User: The target is a GntR family transcriptional regulator from Treponema socranskii: MNIAGTAKKNDGILTQLASLILKNKIQSGTEITQNELAQSLGVSRIPVREALLILEYTGLIEKLPNQHVRIAAIDASYFEEIFELALEIELNILYKNCRDFIFSDELSFHKNVIRLSTNAFIRKTLNSVLEIFISFALTDPLRSCAIDDLKKIIAEIKSGEKDNAKAMFAFYFNGLAASAWHIRNNRHDRRS
The starting design is a 63-residue minibinder: MEELMKKIQQASASLVGNSKNIEKIKKLIALEKEAAQKSKDEAQITKLNTLIDFFEARLKELQ

Computed backbone of the complex, before any changes:
């Protein structure tokens, strides 16, 4: 059995389904069968069912009788609260373990923070936030690269400036929430 | 400009679903946007507009 191949199936389908829900391409309130979802994605039912377990845990879907699911209503506070959770957990991890911390881009920053945790539940929770919400927010075409902001946050943590580090990191996550909200609203036009 | 961004960052750290705090951060972001417009920093203007829209949606939810 190829364990790596099995993991690839679930990872790709989870991200794809989450993106469709978060973009409102599968509209909030829609009721659909697991079979219909699998057919629309061109995959078998097993990887869809596995992705739906995670999506139910995040609150993006509700399981219904007869293999139906309902797509949740998602508002701006949902994104804010998810990223507030990520902020508190990642900051706590970094306070304990930032001495040799390196990263090359925004995604690797979060991946590397997750690698520092030895708690299985924390790792799984943060991986879900990364895979579903952070990766989605990073696809915002209006978003500027934030690598320099993250470097400054790490420098503040290393210098022991905890209040300033938290303030900078909180604003960074507000930017992710705002990007996620922008993608969901399909807004392409900004007044200057 | 650096002073205003610091105030925005500090306000972000104290958000607790409080409409008063969200109104404050939205006003501070609008002021920073004016400065970005004067310097023609288009990436910053775009970033701040996205944040303004997000905080406007948050305020609507709290009504």
């Amino acid at each position: 059995m190829n364990i790596a191949g099995t993991a690839k199936k679930n990872d790709g389908i989870l991200t794809q389904l989450a993106s469709l829900i978060l973009k409102n391409k599968i509209q909030s309130g829609t009721e659909i069968t697991q079979n219909e979802l699998a057919q629309s994605l061109g995959v078998s039912r097993i990887p869809v069912r596995e992705a739906l377990l995670i999506l139910e845990y995040t609150g993006l879907i509700e399981k219904l009788p007869n293999q139906h699911v309902r797509i949740a209503a998602i508002d701006a506070s949902y994104f804010e609260e998810i990223f507030e959770l990520a902020l508190e957990i990642e900051l706590n991890i970094l306070y304990k373990n930032c001495r040799d911390f390196i990263f090359s881009d925004e995604l690797s920053f979060h991946k590397n923070v997750i690698r520092l945790s030895t708690n299985a539940f924390i790792r799984k929770t943060l991986n879900s936030v990364l895979e579903i919400f952070i990766s989605f927010a990073l696809t915002d075409p209006l978003r500027s690269c934030a690598i320099d902001d993250l470097k400054k946050i790490i420098a503040e943590i290393k210098s022991g400036e905890k209040d300033n580090a938290k303030a900078m990191f909180a604003f960074y996550f507000n930017g992710l929430a705002a990007s996620a909200w922008h993608i969901r609203n399909n807004r392409h036009d900004r007044r200057s | 400009m650096e002073e205003l961004m610091k105030k925005i960052q500090q306000a972000s750290a104290s958000l607790v679903g409080n409409s008063k705090n969200i109104e404050k951060i939205k006003k501070l972001i609008a002021l920073e946007k004016e400065a970005a417009q004067k310097s023609k920093d288009e990436a910053q203007i775009t970033k701040l507009n996205t944040l303004i829209d997000f905080f406007e949606a948050r305020l609507k939810e709290l009504q």
How does it sit?

Model: Binder helix 1 lies against the target's Phe171 and its neighbours. Binder helix 3 runs from the target's Leu142 and Asp149, past Ala178 and Trp181, to Ala76 and Glu80. All structures and binding outcomes here come from computer prediction, with nothing measured at the bench.

User: How is R58Q predicted to fare against the starting design?

Model: It fares worse. The binder's Arg58, on helix 3, touches the target's Ala76 and Ser77 and forms a salt bridge with Glu80. Neutral glutamine still reaches Ala76 and Glu80 but loses the bridge and Ser77. The binder's Lys47 and Asp53 also let go of the target's Phe171 and Arg190, respectively. Which change matters is unclear.

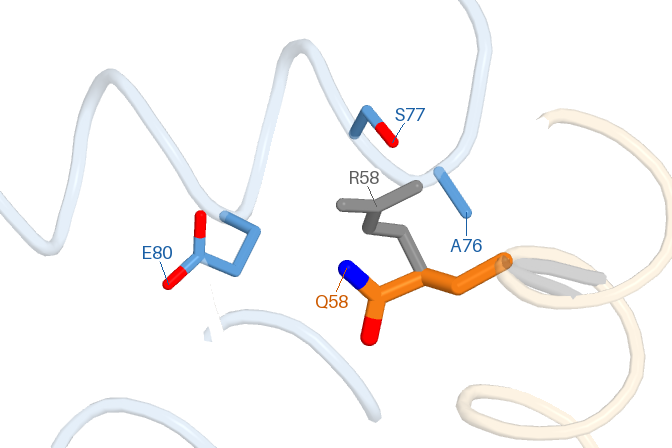
R58Q beside the target's Ala76, Ser77 and Glu80, with the old side chain gray, the new one orange and target residues blue. The close-ups each come from a single predicted structure, whose polar contacts are dashed; a bond that most other predictions lack is treated as absent in the text.

User: What is the predicted binding consequence of A57E/R58H?

Model: Greatly reduced binding. The binder shifts: Glu57 pairs with the target's Lys152, whereas Ala57 rests against Trp181, and His58 leaves the target's Glu80 for Asp149 and Phe171. The binder's Ser12 also loses its hydrogen bond to the target's Asn174. The new contacts apparently cannot make up for the old ones.

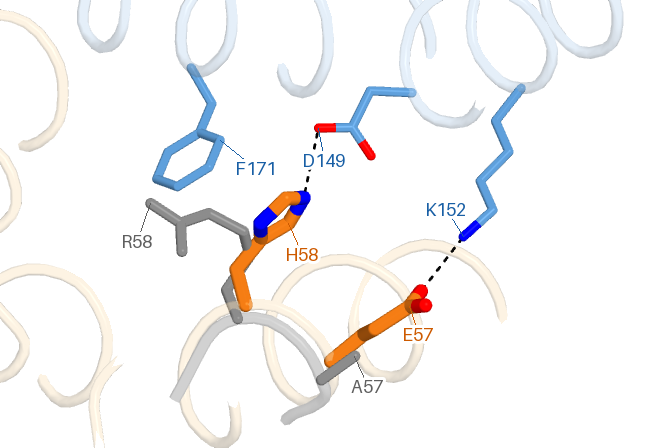
A57E/R58H with the target's Asp149, Lys152 and Phe171, the old binder laid onto the new pose.

User: Is I8V/E61K expected to bind more strongly or more weakly?

Model: Much more weakly, with no reliable placement on the target. Valine shortens the binder's Ile8, which touches the target's Phe171. Lysine replaces the binder's Glu61, which hydrogen-bonds to the target's Ser77 and the backbone of Ala76 and Ser77. A positive charge might seem suited to the target's nearby Asp75, but lysine cannot accept those bonds. Either replacement could be responsible.

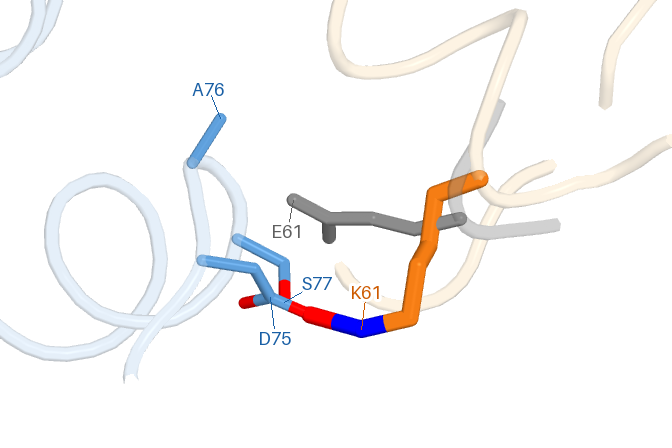
E61K near the target's Asp75, Ala76 and Ser77.

User: What is the modelled effect of K47I?

Model: Strongly negative. The binder's Lys47 forms a salt bridge with the target's Asp149 and leans against Phe171. Isoleucine does neither and only grazes the target's Ser144, while the binder's Asp53 loses its bridge to the target's Arg190. This site seems to suit a long, positively charged side chain.

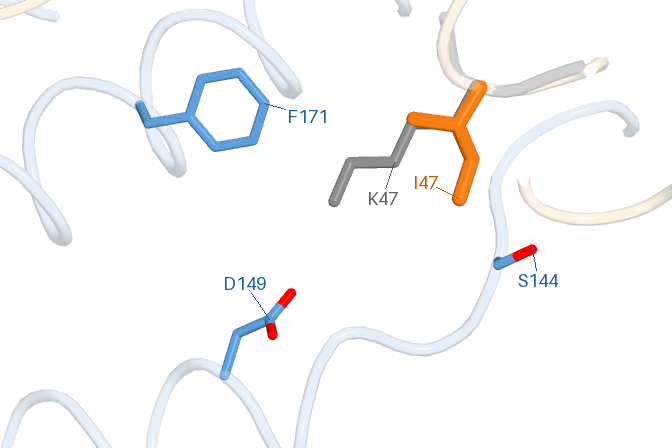
K47I with the target's Ser144, Asp149 and Phe171.

User: Is A57P predicted to bind worse than the parent sequence?

Model: Yes, far worse, and its position on the target is uncertain. The binder's Ala57 meets the target's Trp181 from within helix 3. Proline lacks the backbone hydrogen a helix needs, so it probably distorts this stretch of the binding face.

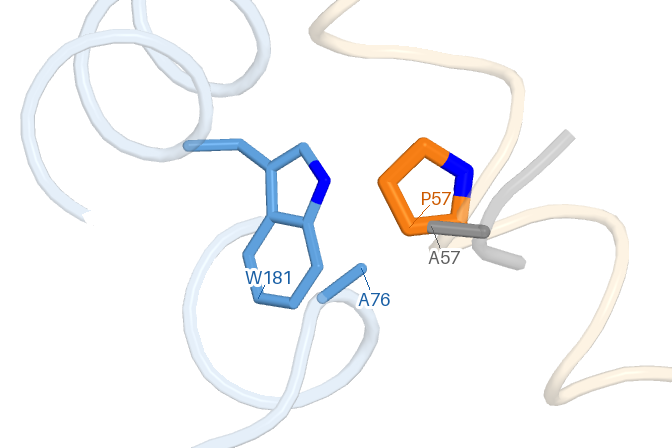
A57P laid onto the earlier design's pose, near the target's Ala76 and Trp181.

User: How does K47F/F54M fare in the predictions?

Model: Far worse, with no dependable binding arrangement. Phenylalanine at binder position 47 cannot pair with the target's Asp149. Methionine removes the ring of the binder's Phe54, which nestles among the target's Ala76, Glu80, Ala177, Ala178 and Trp181. Both losses could hurt, and this trial cannot separate them.

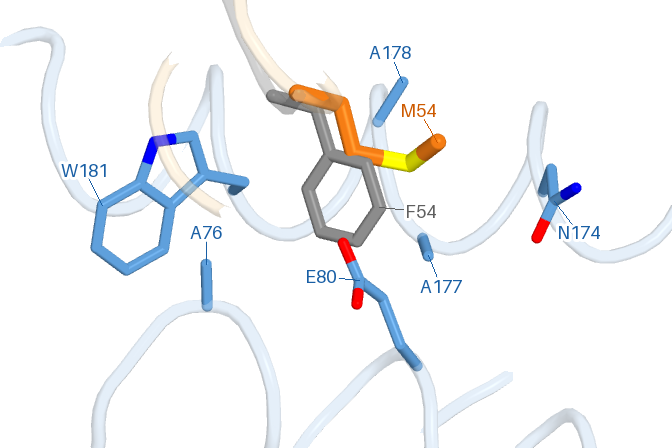
F54M among the target's Ala76, Glu80, Ala177, Ala178 and Trp181.

User: What does D53N/A57M mean for predicted binding?

Model: It is sharply reduced. The binder's Asp53 forms salt bridges with the target's Arg187 and Arg190, whereas Asn53 finds no lasting partner. Met57 keeps the target's Trp181 and adds Ala76, but the binder's Phe54 loses the target's Glu80, and Glu61 loses a hydrogen bond to the target's Ser77. Lost charge, added bulk or both may be the cause.

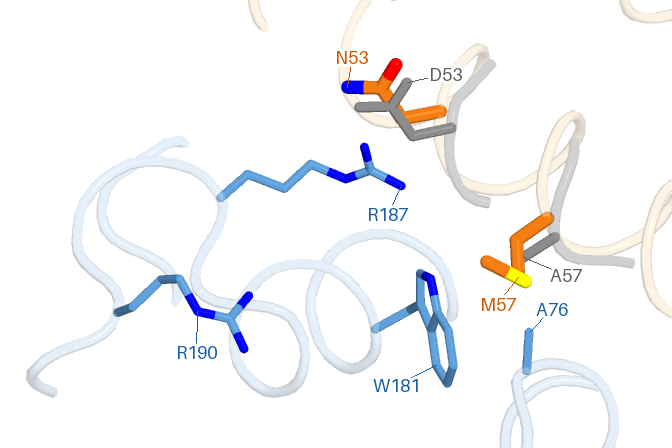
D53N/A57M with the target's Ala76, Trp181, Arg187 and Arg190.

User: Is F54D computed to be a stronger or weaker binder?

Model: Far weaker, and no trustworthy pose emerges. A small, charged side chain replaces the binder's ring in the largely nonpolar pocket by the target's Ala177, Ala178 and Trp181. Burying aspartate there, close to the target's Glu80, is probably costly.

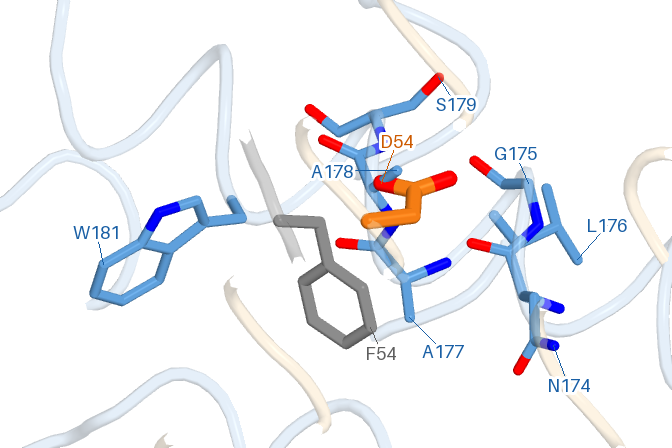
F54D laid onto the earlier design's pose, beside the target's Ala177, Ala178 and Trp181.

User: What effect is expected from R58M?

Model: Roughly neutral, so the parent sequence stays. The binder's Met58 touches the target's Ala76 and Glu80, giving up Ser77 and the salt bridge. The binder's Lys47 and Asp53 lose the same contacts as with glutamine, so contacts do not explain the different outcomes. Perhaps a long nonpolar side chain can compensate for the missing charge.

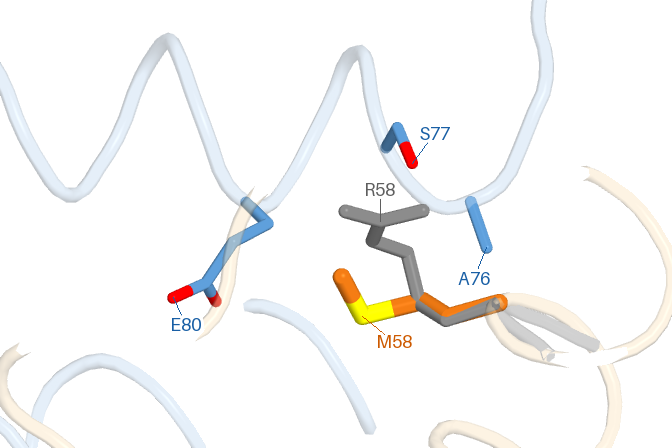
R58M beside the target's Ala76, Ser77 and Glu80.

User: Does T50L make predicted binding worse?

Model: No, it makes it better. The binder's Thr50, on helix 3, touches the target's Ala178, while leucine reaches Leu142 and His182 instead. The larger, nonpolar side chain probably fills that space more fully. T50L is carried forward into the parent sequence.

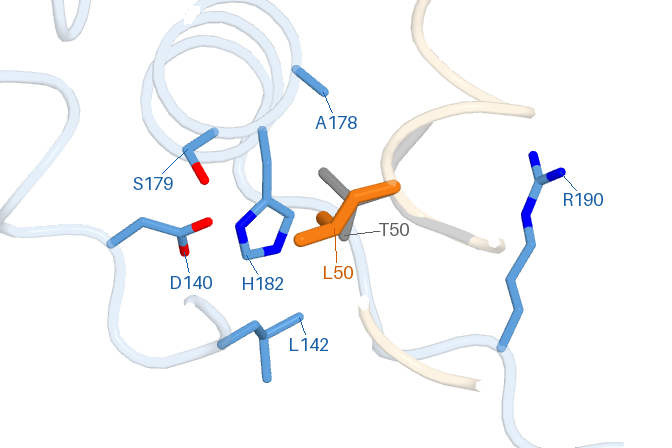
T50L with the target's Leu142, Ala178 and His182.

User: How is F54Y/E61D predicted to compare with that new parent sequence?

Model: It fares worse. The binder's Tyr54 keeps the pocket contacts except the target's Glu80. Asp61 retains the hydrogen bonds and still sits near the like charge of the target's Asp75, while the binder's Arg58 loses the target's Ser77. The added hydroxyl or the shorter acid may disturb the fit.

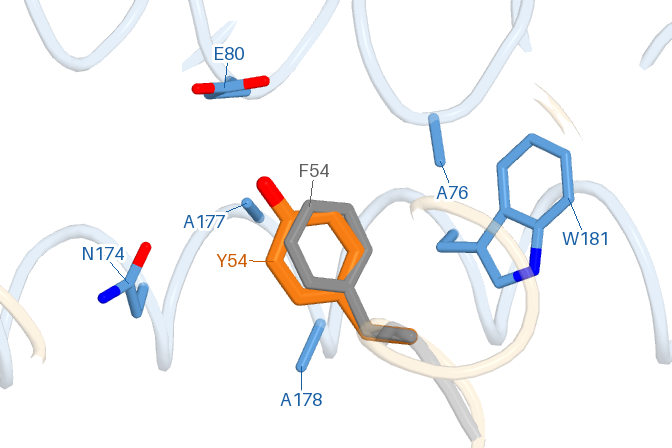
F54Y among the target's Ala76, Glu80, Ala177, Ala178 and Trp181.

User: What is the computed consequence of K7R/E32L?

Model: Greatly enhanced binding. Neither binder position, 7 on helix 1 or 32 on helix 2, holds a steady target contact before or after. Elsewhere, the binder's loop residue Val16 now meets the target's Glu84, Leu87 and Lys166, although Glu61 loses a hydrogen bond to the target's Ser77. The effect may be indirect, through the binder's own fold, and neither replacement can be credited alone. Both join the parent sequence.

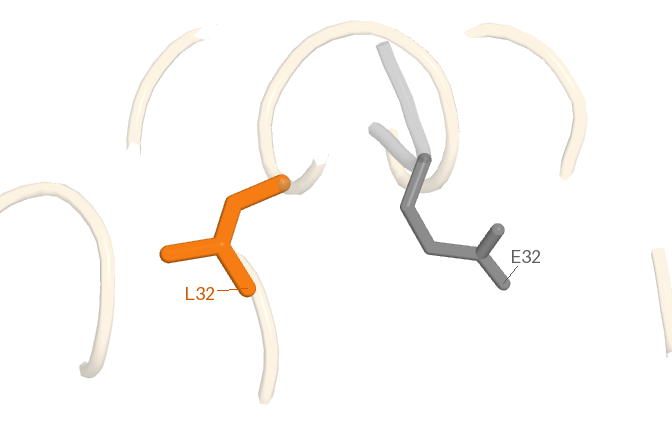
E32L, with the old binder laid onto the new pose and no target residue close enough to draw.

User: Is predicted binding stronger or weaker with L51V?

Model: Neither; it is about equal. The binder's Leu51 touches the target's Phe171, Asn174 and Ala178. Valine keeps only Phe171, which the binder's Leu32 now also reaches. Leucine's full length seems unnecessary, though the parent sequence keeps it.

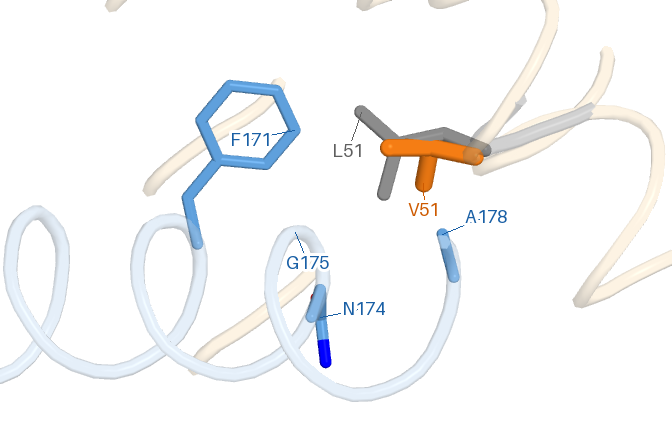
L51V with the target's Phe171, Asn174 and Ala178.

User: What effect does A13L/L51S have in the modelling?

Model: Essentially none, and it is not carried forward. On binder helix 1, Leu13 keeps alanine's contact with the target's Ala167 and adds Lys166, which the binder's Val16 loses. Ser51 only brushes the target's Phe171 and Ala178. Position 51 again looks tolerant, though Leu13 could be offsetting a loss.

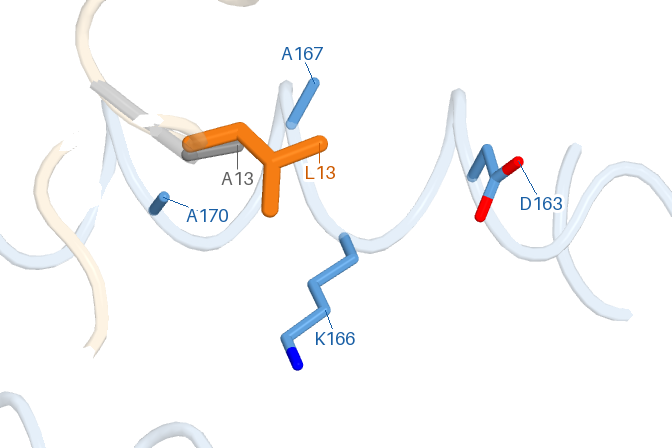
A13L near the target's Lys166 and Ala167.

User: Is F55M/R58L expected to be worse than the parent sequence?

Model: No, they are comparable, so the parent sequence stays. The binder's Met55 touches the target's Asn174, as Phe55 does. Leu58 keeps the target's Ala76, Ser77 and Glu80 without the salt bridge. The binder's Ser19 gains a hydrogen bond to that Glu80, and Glu61 regains its bond to the target's Ser77, which may compensate.

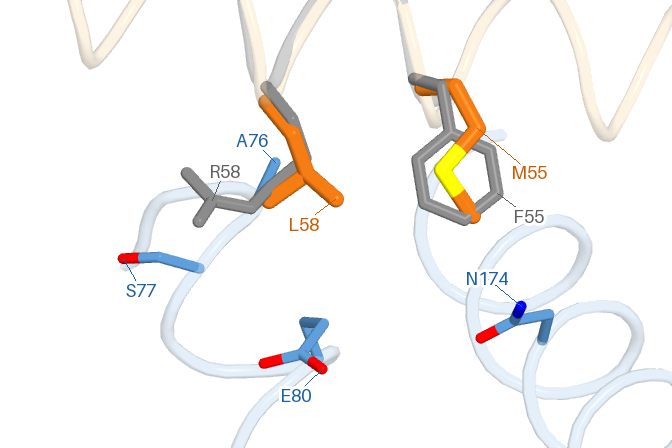
F55M/R58L with the target's Ala76, Ser77, Glu80 and Asn174.

User: Which design comes out best overall?

Model: The one carrying K7R/E32L/T50L, with a confidently modelled interface and far better predicted binding than the start.
Its sequence is: MEELMKRIQQASASLVGNSKNIEKIKKLIALLKEAAQKSKDEAQITKLNLLIDFFEARLKELQ

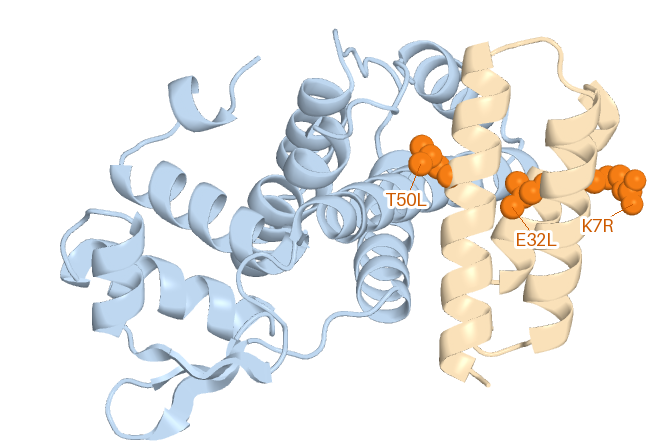
The final complex, with the target pale blue, the binder pale orange and side chains that differ from the start as orange spheres.

User: What does this target want from a binder?

Model: The predictions favor a nonpolar core on binder helix 3: phenylalanine at 54 in the pocket by the target's Trp181, alanine at 57, and leucine at 50 against the target's Leu142 and His182. Around it, they favor lysine at 47 for the target's Asp149 and glutamate at 61 for the backbone of the target's Ala76 and Ser77, though 61 is never changed alone.

Binder helix 1 covers the target's Phe171, and the following loop meets the target's Glu84 and Leu87. Arg7 and Leu32 are favored as a pair despite lacking steady contacts. Binder position 51 tolerates smaller side chains, and 58 accepts arginine, methionine or, alongside Met55, leucine.

The predictions argue against aspartate at binder position 54, proline at 57, glutamine at 58, and trading the charge at 47 for a nonpolar side chain.